Refining a Minibinder Against an MmcQ-like Protein

The starting design is a 79-residue helical minibinder that lies across strands and loops of an MmcQ-like protein from Rhodobacterales. All structures and binding effects described here are computed rather than measured.

Target sequence: MSRDTVNALCATFANATCDDALGPGHDSWKIGGKLFASLGPDATSVSVKTDGIETAQMLIDAGLASRARYFHKSWVAVPLDADPAELAHRIGVSYDIIRASLTRAVRDSLSG

Starting binder sequence: SREEEKKKIVKEIEKEKDPEKRRELYKKLYRLFAKDPKLGKKFLKKKGFDEENADSFVKAIKEAVKNEKLLEEFLKNAQ

The predicted pose of the binder on its target:
Amino acid sequence: MSRDTVNALCATFANATCDDALGPGHDSWKIGGKLFASLGPDATSVSVKTDGIETAQMLIDAGLASRARYFHKSWVAVPLDADPAELAHRIGVSYDIIRASLTRAVRDSLSG
Amino acid sequence: SREEEKKKIVKEIEKEKDPEKRRELYKKLYRLFAKDPKLGKKFLKKKGFDEENADSFVKAIKEAVKNEKLLEEFLKNAQ
């Protein structure tokens, strides 16, 4: 997918917002104020959270992702040119993990 | 104070439209966080980082500010 197509996909998630919190040209995608996907200015990959370090390592060992440089080891960088279904799945899993980590008050404050 | 210095830089970033000037302001901000990692973690958590992710990113900032080339690379690849 192109960067624009990936950003359009991220925008489809309920209550998702985007800013450049990390610097110019960054796209930081958030749910309830918390980051679920990140793209740098010259990104060829999108950084997303997995359910743990072990899962992240398995994806890397399988050649499906790389280490999300500078982030915690539970995050991976998925190539933008990966299988579109796999990329969408990885972003969706990250979104669900982060949304589930929100307090009830924060979740209740979202529209719906 | 460093909190006041941070607020000034952030306000400058909010006003600045030139990407290159914004990049220089972000370098200034990250150099400040290298000197005050606690302030950096607080900022990153407000920007959506959890504790673990903020810790990792601040460690990366401390390495990145060691020279201009590393800091440029960090800003391009912080993902």
């Amino acid at each position: 997918m192109s960067r624009d197509t990936v950003n359009a996909l991220c925008a489809t998630f309920a209550n998702a917002t985007c800013d450049d919190a990390l610097g110019p040209g960054h796209d930081s995608w958030k749910i309830g104020g918390k980051l679920f996907a990140s793209l740098g200015p010259d990104a060829t990959s999108v950084s997303v959270k997995t359910d743990g370090i072990e899962t992240a390592q398995m994806l890397i060992d399988a050649g499906l992702a790389s280490r999300a440089r500078y982030f915690h080891k539970s995050w991976v960088a998925v190539p933008l040119d990966a299988d579109p279904a796999e990329l969408a799945h990885r972003i969706g899993v990250s979104y669900d993990i982060i949304r589930a980590s929100l307090t009830r008050a924060v979740r209740d404050s979202l529209s719906g | 104070s460093r909190e006041e210095e941070k607020k000034k830089i952030v306000k400058e970033i909010e006003k600045e439209k030139d990407p290159e000037k914004r990049r220089e302001l972000y370098k200034k901000l990250y150099r400040l966080f290298a000197k005050d990692p606690k302030l950096g973690k607080k900022f990153l958590k407000k920007k959506g980082f959890d504790e673990e992710n903020a810790d990792s990113f601040v460690k990366a900032i401390k390495e990145a500010v060691k020279n201009e080339k590393l800091l440029e690379e960090f800003l391009k690849n912080a993902q």

On one side, R22, Y26 and Y30 of the binder's second helix meet the target loop running from D20 to P24. In the middle, binder G48 forms a backbone-to-backbone hydrogen bond with target L35, and binder F49 rests against target L22, L35 and F71. On the other side, the fourth helix covers target Y70, F71 and H72, while the binder's tail reaches target H26 and S47. Each mutant is made from, and compared with, the best design so far, called the template.

The F49→Y, N53→S, S56→N mutant is predicted to be a stronger binder than the starting design. Y49 keeps the ring's contacts with target L22, L35 and F71. In the fourth helix, the smaller S53 gives up target W75 but still hydrogen bonds to the backbone of target H72, while N56 trades packing on target F71 for packing on target Y70 and a hydrogen bond to its backbone. Salt bridges to target K49 and R69 are lost. No mutation can be credited alone, and all three enter the template.

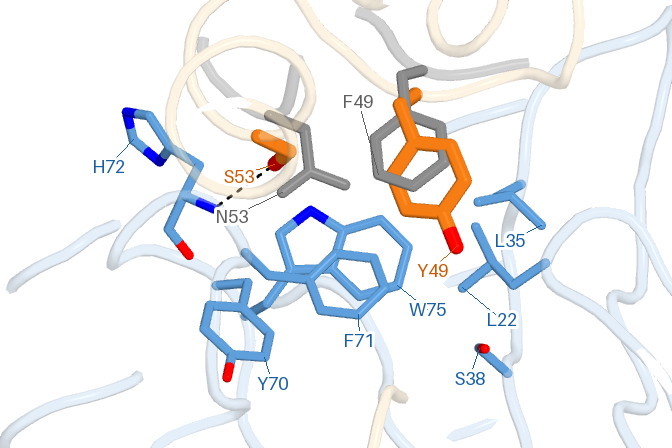
F49→Y and N53→S near target L22, L35, F71, H72 and W75, with old side chains gray, new ones orange and target residues blue. In every panel, a dashed line is a polar contact in that particular model; the text follows the consensus of the predictions, so the two can differ.

The modeled complex suggests that R22→I, Y26→T and E52→L together loosen binding. L52 still touches target H72, but the shorter I22 and T26 lose the salt bridge, hydrogen bond and packing that tied the second helix to the target's D20–P24 loop. The binder shifts, plausibly because that attachment is gone. The template is kept.

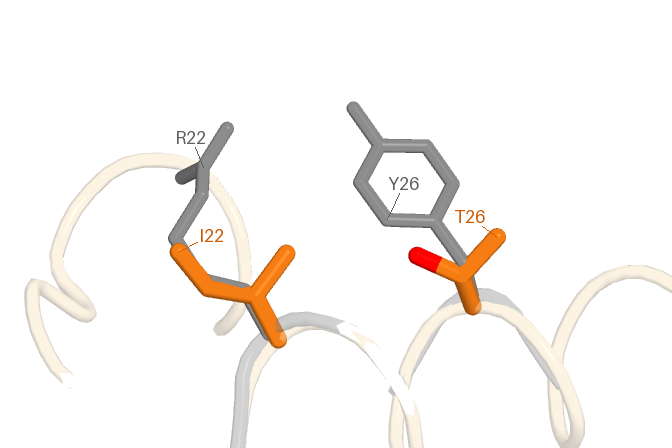
Y26→T and R22→I, with the old binder laid onto the mutant's pose.

The Y49→N mutant is expected to be a far worse binder than the template. The tyrosine in the binder's central loop lies against target L22, L35 and F71, whereas asparagine hardly reaches them, and binder Y26 also loses target L22. A small polar amide seems a poor substitute for a ring on this hydrophobic patch. Y49 stays.

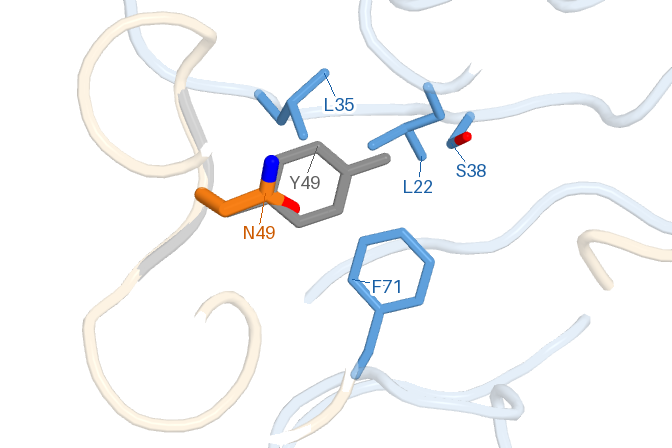
Y49→N among target L22, L35, S38 and F71.

The F57→I, A60→L, K76→N mutant is about the same as the template in predicted binding. I57 and L60 both touch target Y70, though I57 loses target L22, which binder A78 now contacts. N76 remains at the fringe, and N56 moves its hydrogen bond from the backbone of target Y70 to that of target F71. Gains and losses may cancel, and none of the mutations is carried forward.

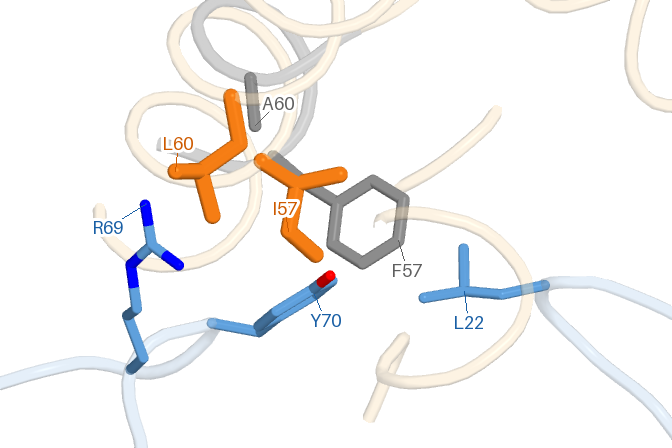
F57→I and A60→L near target L22, R69 and Y70.

Modeling suggests that Y30→M tightens binding. The tyrosine's hydrogen bond to the backbone of target L22 disappears, and methionine only grazes that residue. The gains lie nearby: binder Y26 adds a hydrogen bond to the side chain of target D20, and binder L44 settles against target L22. A flexible side chain may let its neighbors fit better than the rigid ring does. M30 joins the template.

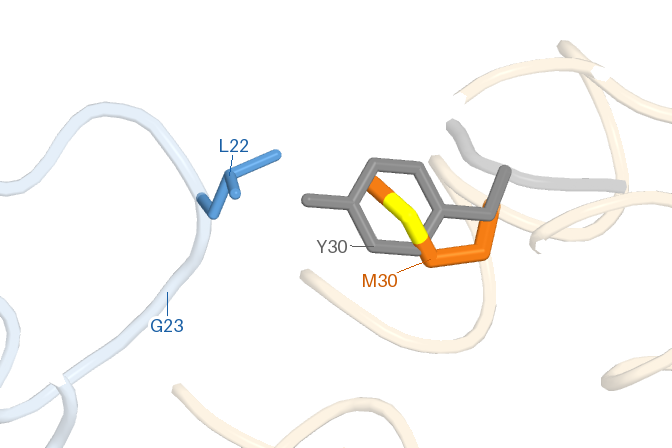
Y30→M beside target L22 and G23.

The A60→W mutant is computed to be a worse binder than the template. Tryptophan touches target Y70, as alanine does, but the surroundings rearrange. Binder F74 gains contacts with target L22 and H26, while L44 leaves target L22, K47 loses a salt bridge that the template makes with target D19, and A78 loses its hydrogen bond to target H26. The bulky ring probably disturbs the binder's seating, and A60 stays.

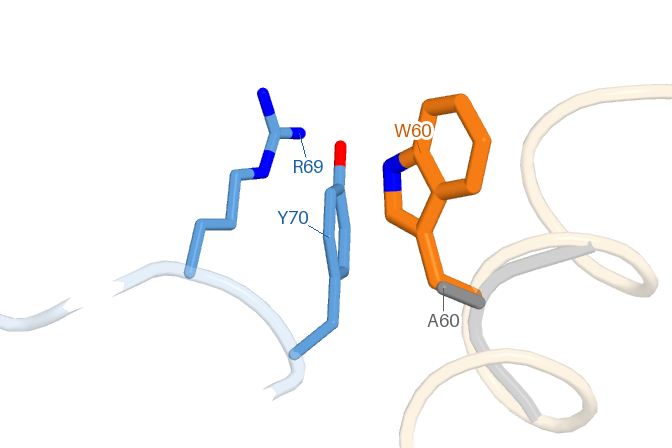
A60→W beside target R69 and Y70.

The R22→W, Y26→F, K76→L mutant is predicted to be a much weaker binder than the template. W22 lies along target L22, G23 and P24 but cannot replace arginine's salt bridge to target D20, and F26 lacks the hydroxyl for hydrogen bonding to that aspartate. Position 76 has little contact before or after. Added hydrophobic surface apparently fails to repay the polar losses, although the mutations are not separated here. All are discarded.

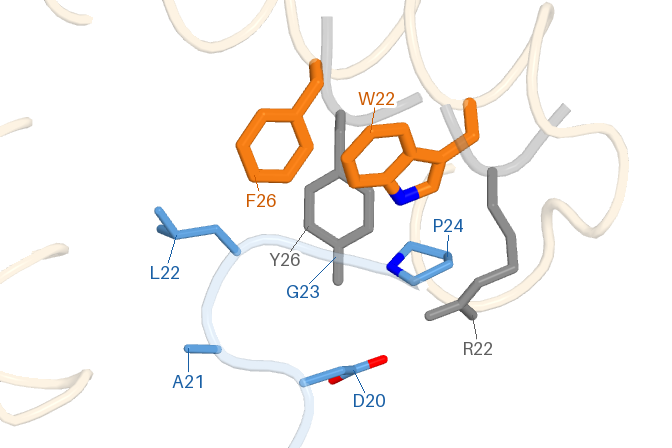
Y26→F and R22→W along the target loop from D20 to P24.

The modeled complex suggests that R23→S leaves binding essentially unchanged. Arginine and serine alike only brush target P24, so this second-helix position seems to contribute little. The template keeps R23.

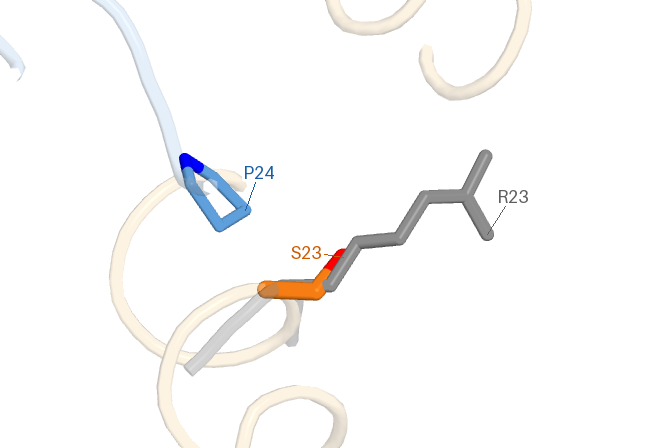
R23→S near target P24.

The Y26→I mutant is expected to bind worse than the template. Isoleucine still meets target G23 and P24, but it loses target L22 and cannot hydrogen bond to target D20. The salt bridge from binder K47 to target D19 also goes. This single mutation suggests that tyrosine's reach and polar tip matter, and Y26 is retained.

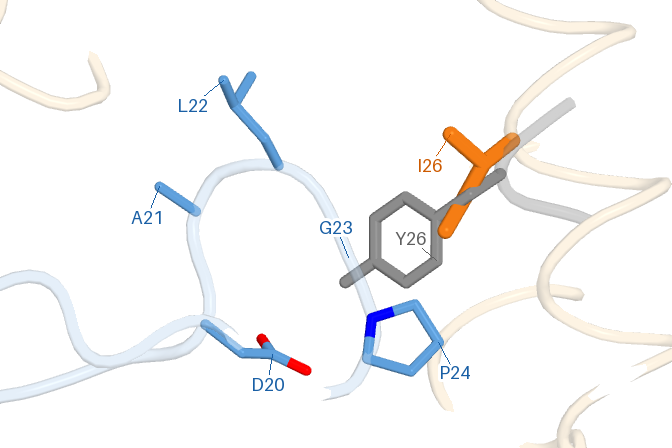
Y26→I beside target D20, A21, L22, G23 and P24.

The K47→L, Y49→F, N56→M mutant is computed to be a far weaker binder than the template. F49 preserves the ring's packing, but L47 has no charge to pair with target D19, and M56 gives up the hydrogen bond to the backbone of target Y70. The binder moves, bringing its D50 against target K49 and W75 and breaking the bonds from its R22 and Y26 to target D20. The lost polar links may have helped fix its orientation, though no single mutation can be blamed. The template stands.

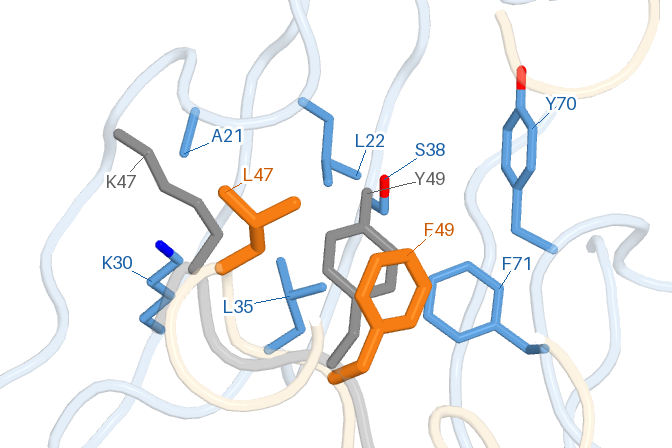
Y49→F and K47→L near target A21, L22, K30, L35 and F71.

Modeling suggests that Y26→F, F43→Q and L44→V together greatly loosen binding. In the template, Y26 hydrogen bonds to target D20, while in the third helix F43 skims target A21 and L44 rests on target L22. The mutant cannot be placed reliably on the target, so there are no new contacts to explain the result. It is set aside.

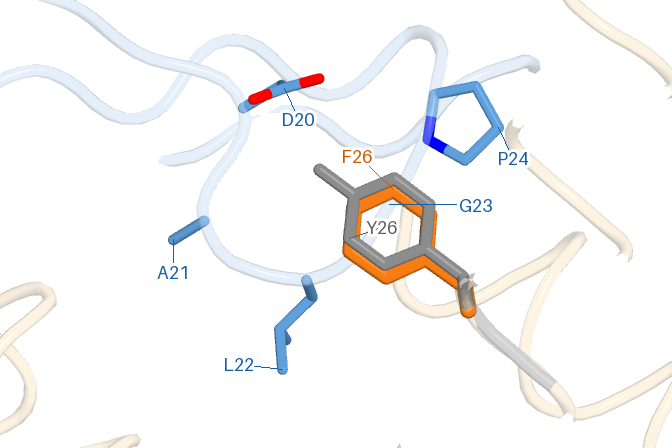
Y26→F near target D20 through P24, with the mutant laid onto the template's pose.

The R23→F, Y26→F, G48→L mutant is predicted to be a far worse binder than the template. F23 gains packing on target P24, and F26 touches target D20 without hydrogen bonding to it. L48 contacts target L35, but the backbone hydrogen bond to that residue passes to binder K47, which loses its links to target D19 and K30. Both the altered backbone pairing and the missing hydroxyl could contribute. The template is unchanged.

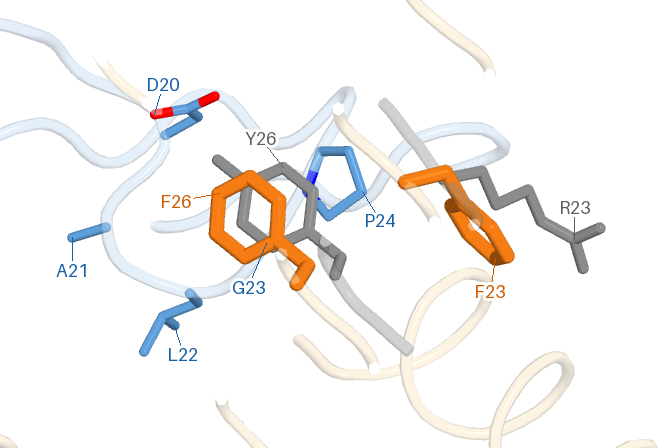
Y26→F and R23→F beside the target's D20–P24 loop.

The Y26→L mutant is expected to be a weaker binder than the template. Leucine makes only glancing contact with target L22 and G23 and no hydrogen bond to target D20. Binder R22 picks up target P24, but binder K47 loses target D19. As with isoleucine, hydrophobic character alone appears insufficient, and Y26 stays.

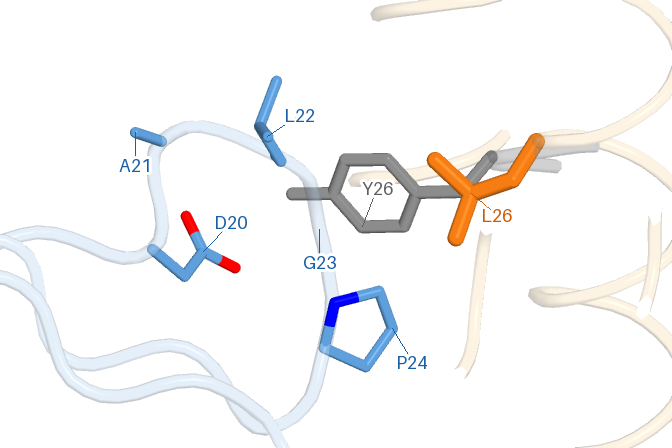
Y26→L alongside target D20 through P24.

The calculations suggest that G48→W sharply loosens binding. Glycine pairs its backbone with that of target L35, and with tryptophan no dependable arrangement of the complex emerges. The cause is therefore uncertain, but glycine may allow a close approach or a loop conformation that large side chains hinder. G48 is retained.

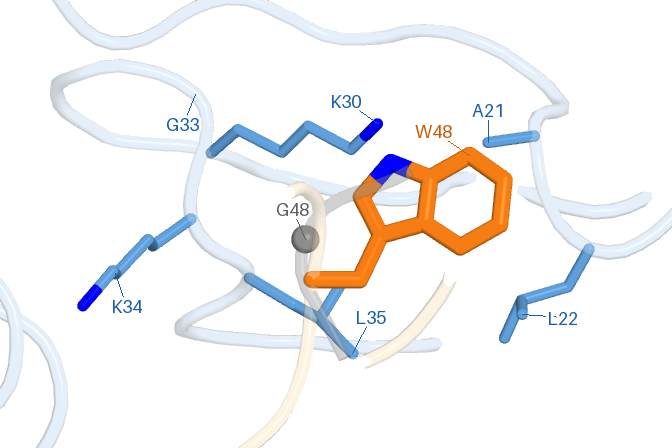
G48→W near target A21, L22, K30, G33, K34 and L35.

The A78→I mutant is computed to be a better binder than the template. Alanine in the binder's tail offers a backbone hydrogen bond to target H26, which isoleucine replaces with packing against target L22 and H26. The neighboring Q79 exchanges a hydrogen bond to target S47 for one to the backbone of target R69. The larger side chain probably covers nonpolar surface that alanine leaves open. I78 enters the template.

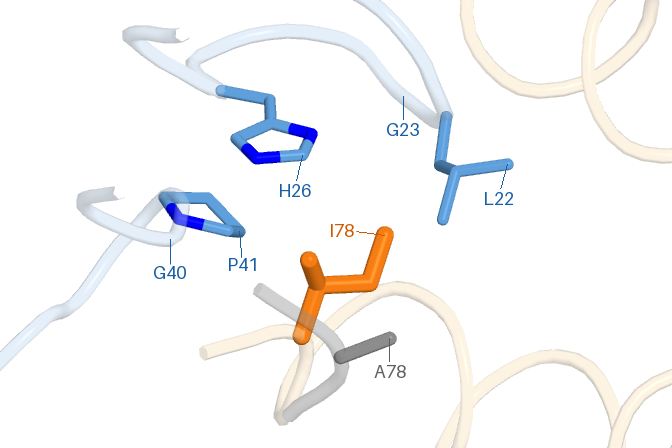
A78→I among target L22, G23, H26, G40 and P41.

The Y26→R mutant is predicted to be a much weaker binder than the template. Although arginine might be expected to pair with target D20, no such salt bridge forms. It hydrogen bonds to the backbone of target L22 and keeps target G23 and P24, losing tyrosine's bond to target D20 and its packing on target L22. The site seems to need a polar group held in place by a ring. Y26 remains.

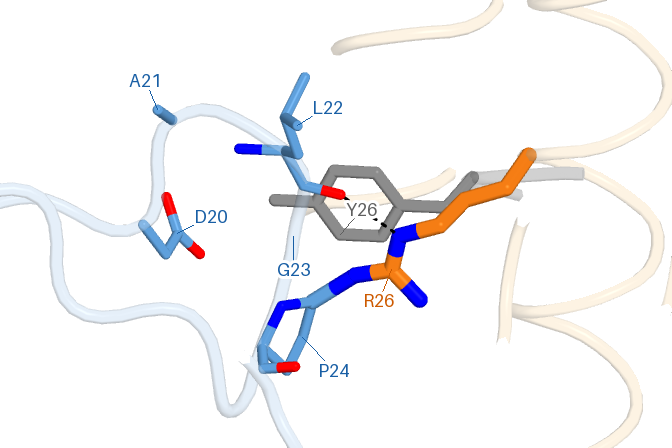
Y26→R beside the target loop spanning D20 to P24.

The modeled complex suggests that A60→I greatly loosens binding. Isoleucine touches target R69 as well as target Y70, but the binder shifts, and across the interface its R22 and Y26 lose their bonds to target D20. Size alone is an incomplete explanation, since leucine is tolerated here alongside F57→I and K76→N. Branching close to the helix backbone, or crowding while F57 is present, may be responsible. A60 is kept.

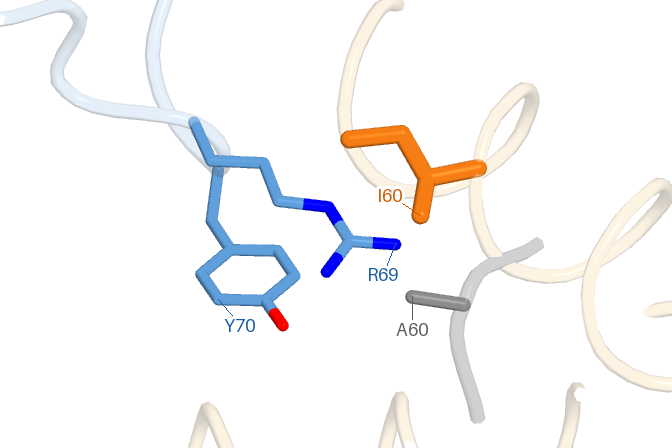
A60→I next to target R69 and Y70.

The best design overall carries Y30→M, F49→Y, N53→S, S56→N and A78→I. It is predicted to bind far better than the starting design, and its interface is modeled with confidence.

Final binder sequence: SREEEKKKIVKEIEKEKDPEKRRELYKKLMRLFAKDPKLGKKFLKKKGYDEESADNFVKAIKEAVKNEKLLEEFLKNIQ

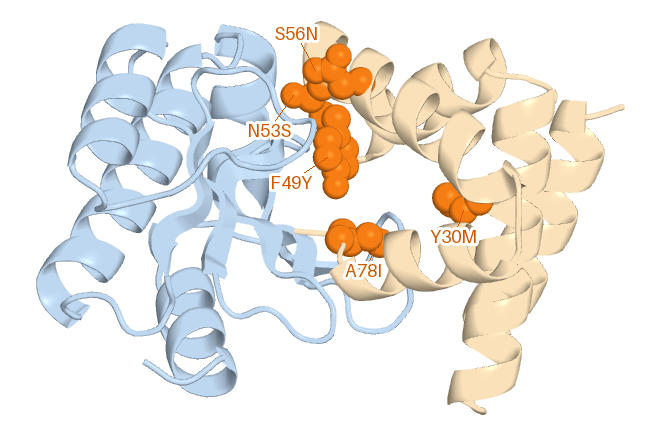
The whole final complex, with the target pale blue, the binder pale orange and side chains that differ from the start as orange spheres.

The predictions favor a binder that surrounds target L22 with nonpolar side chains, here M30, L44, F57 and I78, and sets an aromatic ring at position 49 against target L35 and F71. Polar links flank this center. Binder R22 and K47 supply positive charges for target D20 and D19, and tyrosine at position 26 both covers the target loop and hydrogen bonds to target D20. Small polar residues at binder positions 53 and 56 suit the backbone of target H72 and Y70, although their benefit appears only in combination with Y49.

The predictions also favor keeping glycine at binder position 48, where the backbones pair, and alanine at position 60, facing target Y70. They disfavor replacing Y26, putting a small polar residue at 49, adding bulk at 48, placing tryptophan or isoleucine at 60, and trading the flanking polar links for more hydrophobic contact.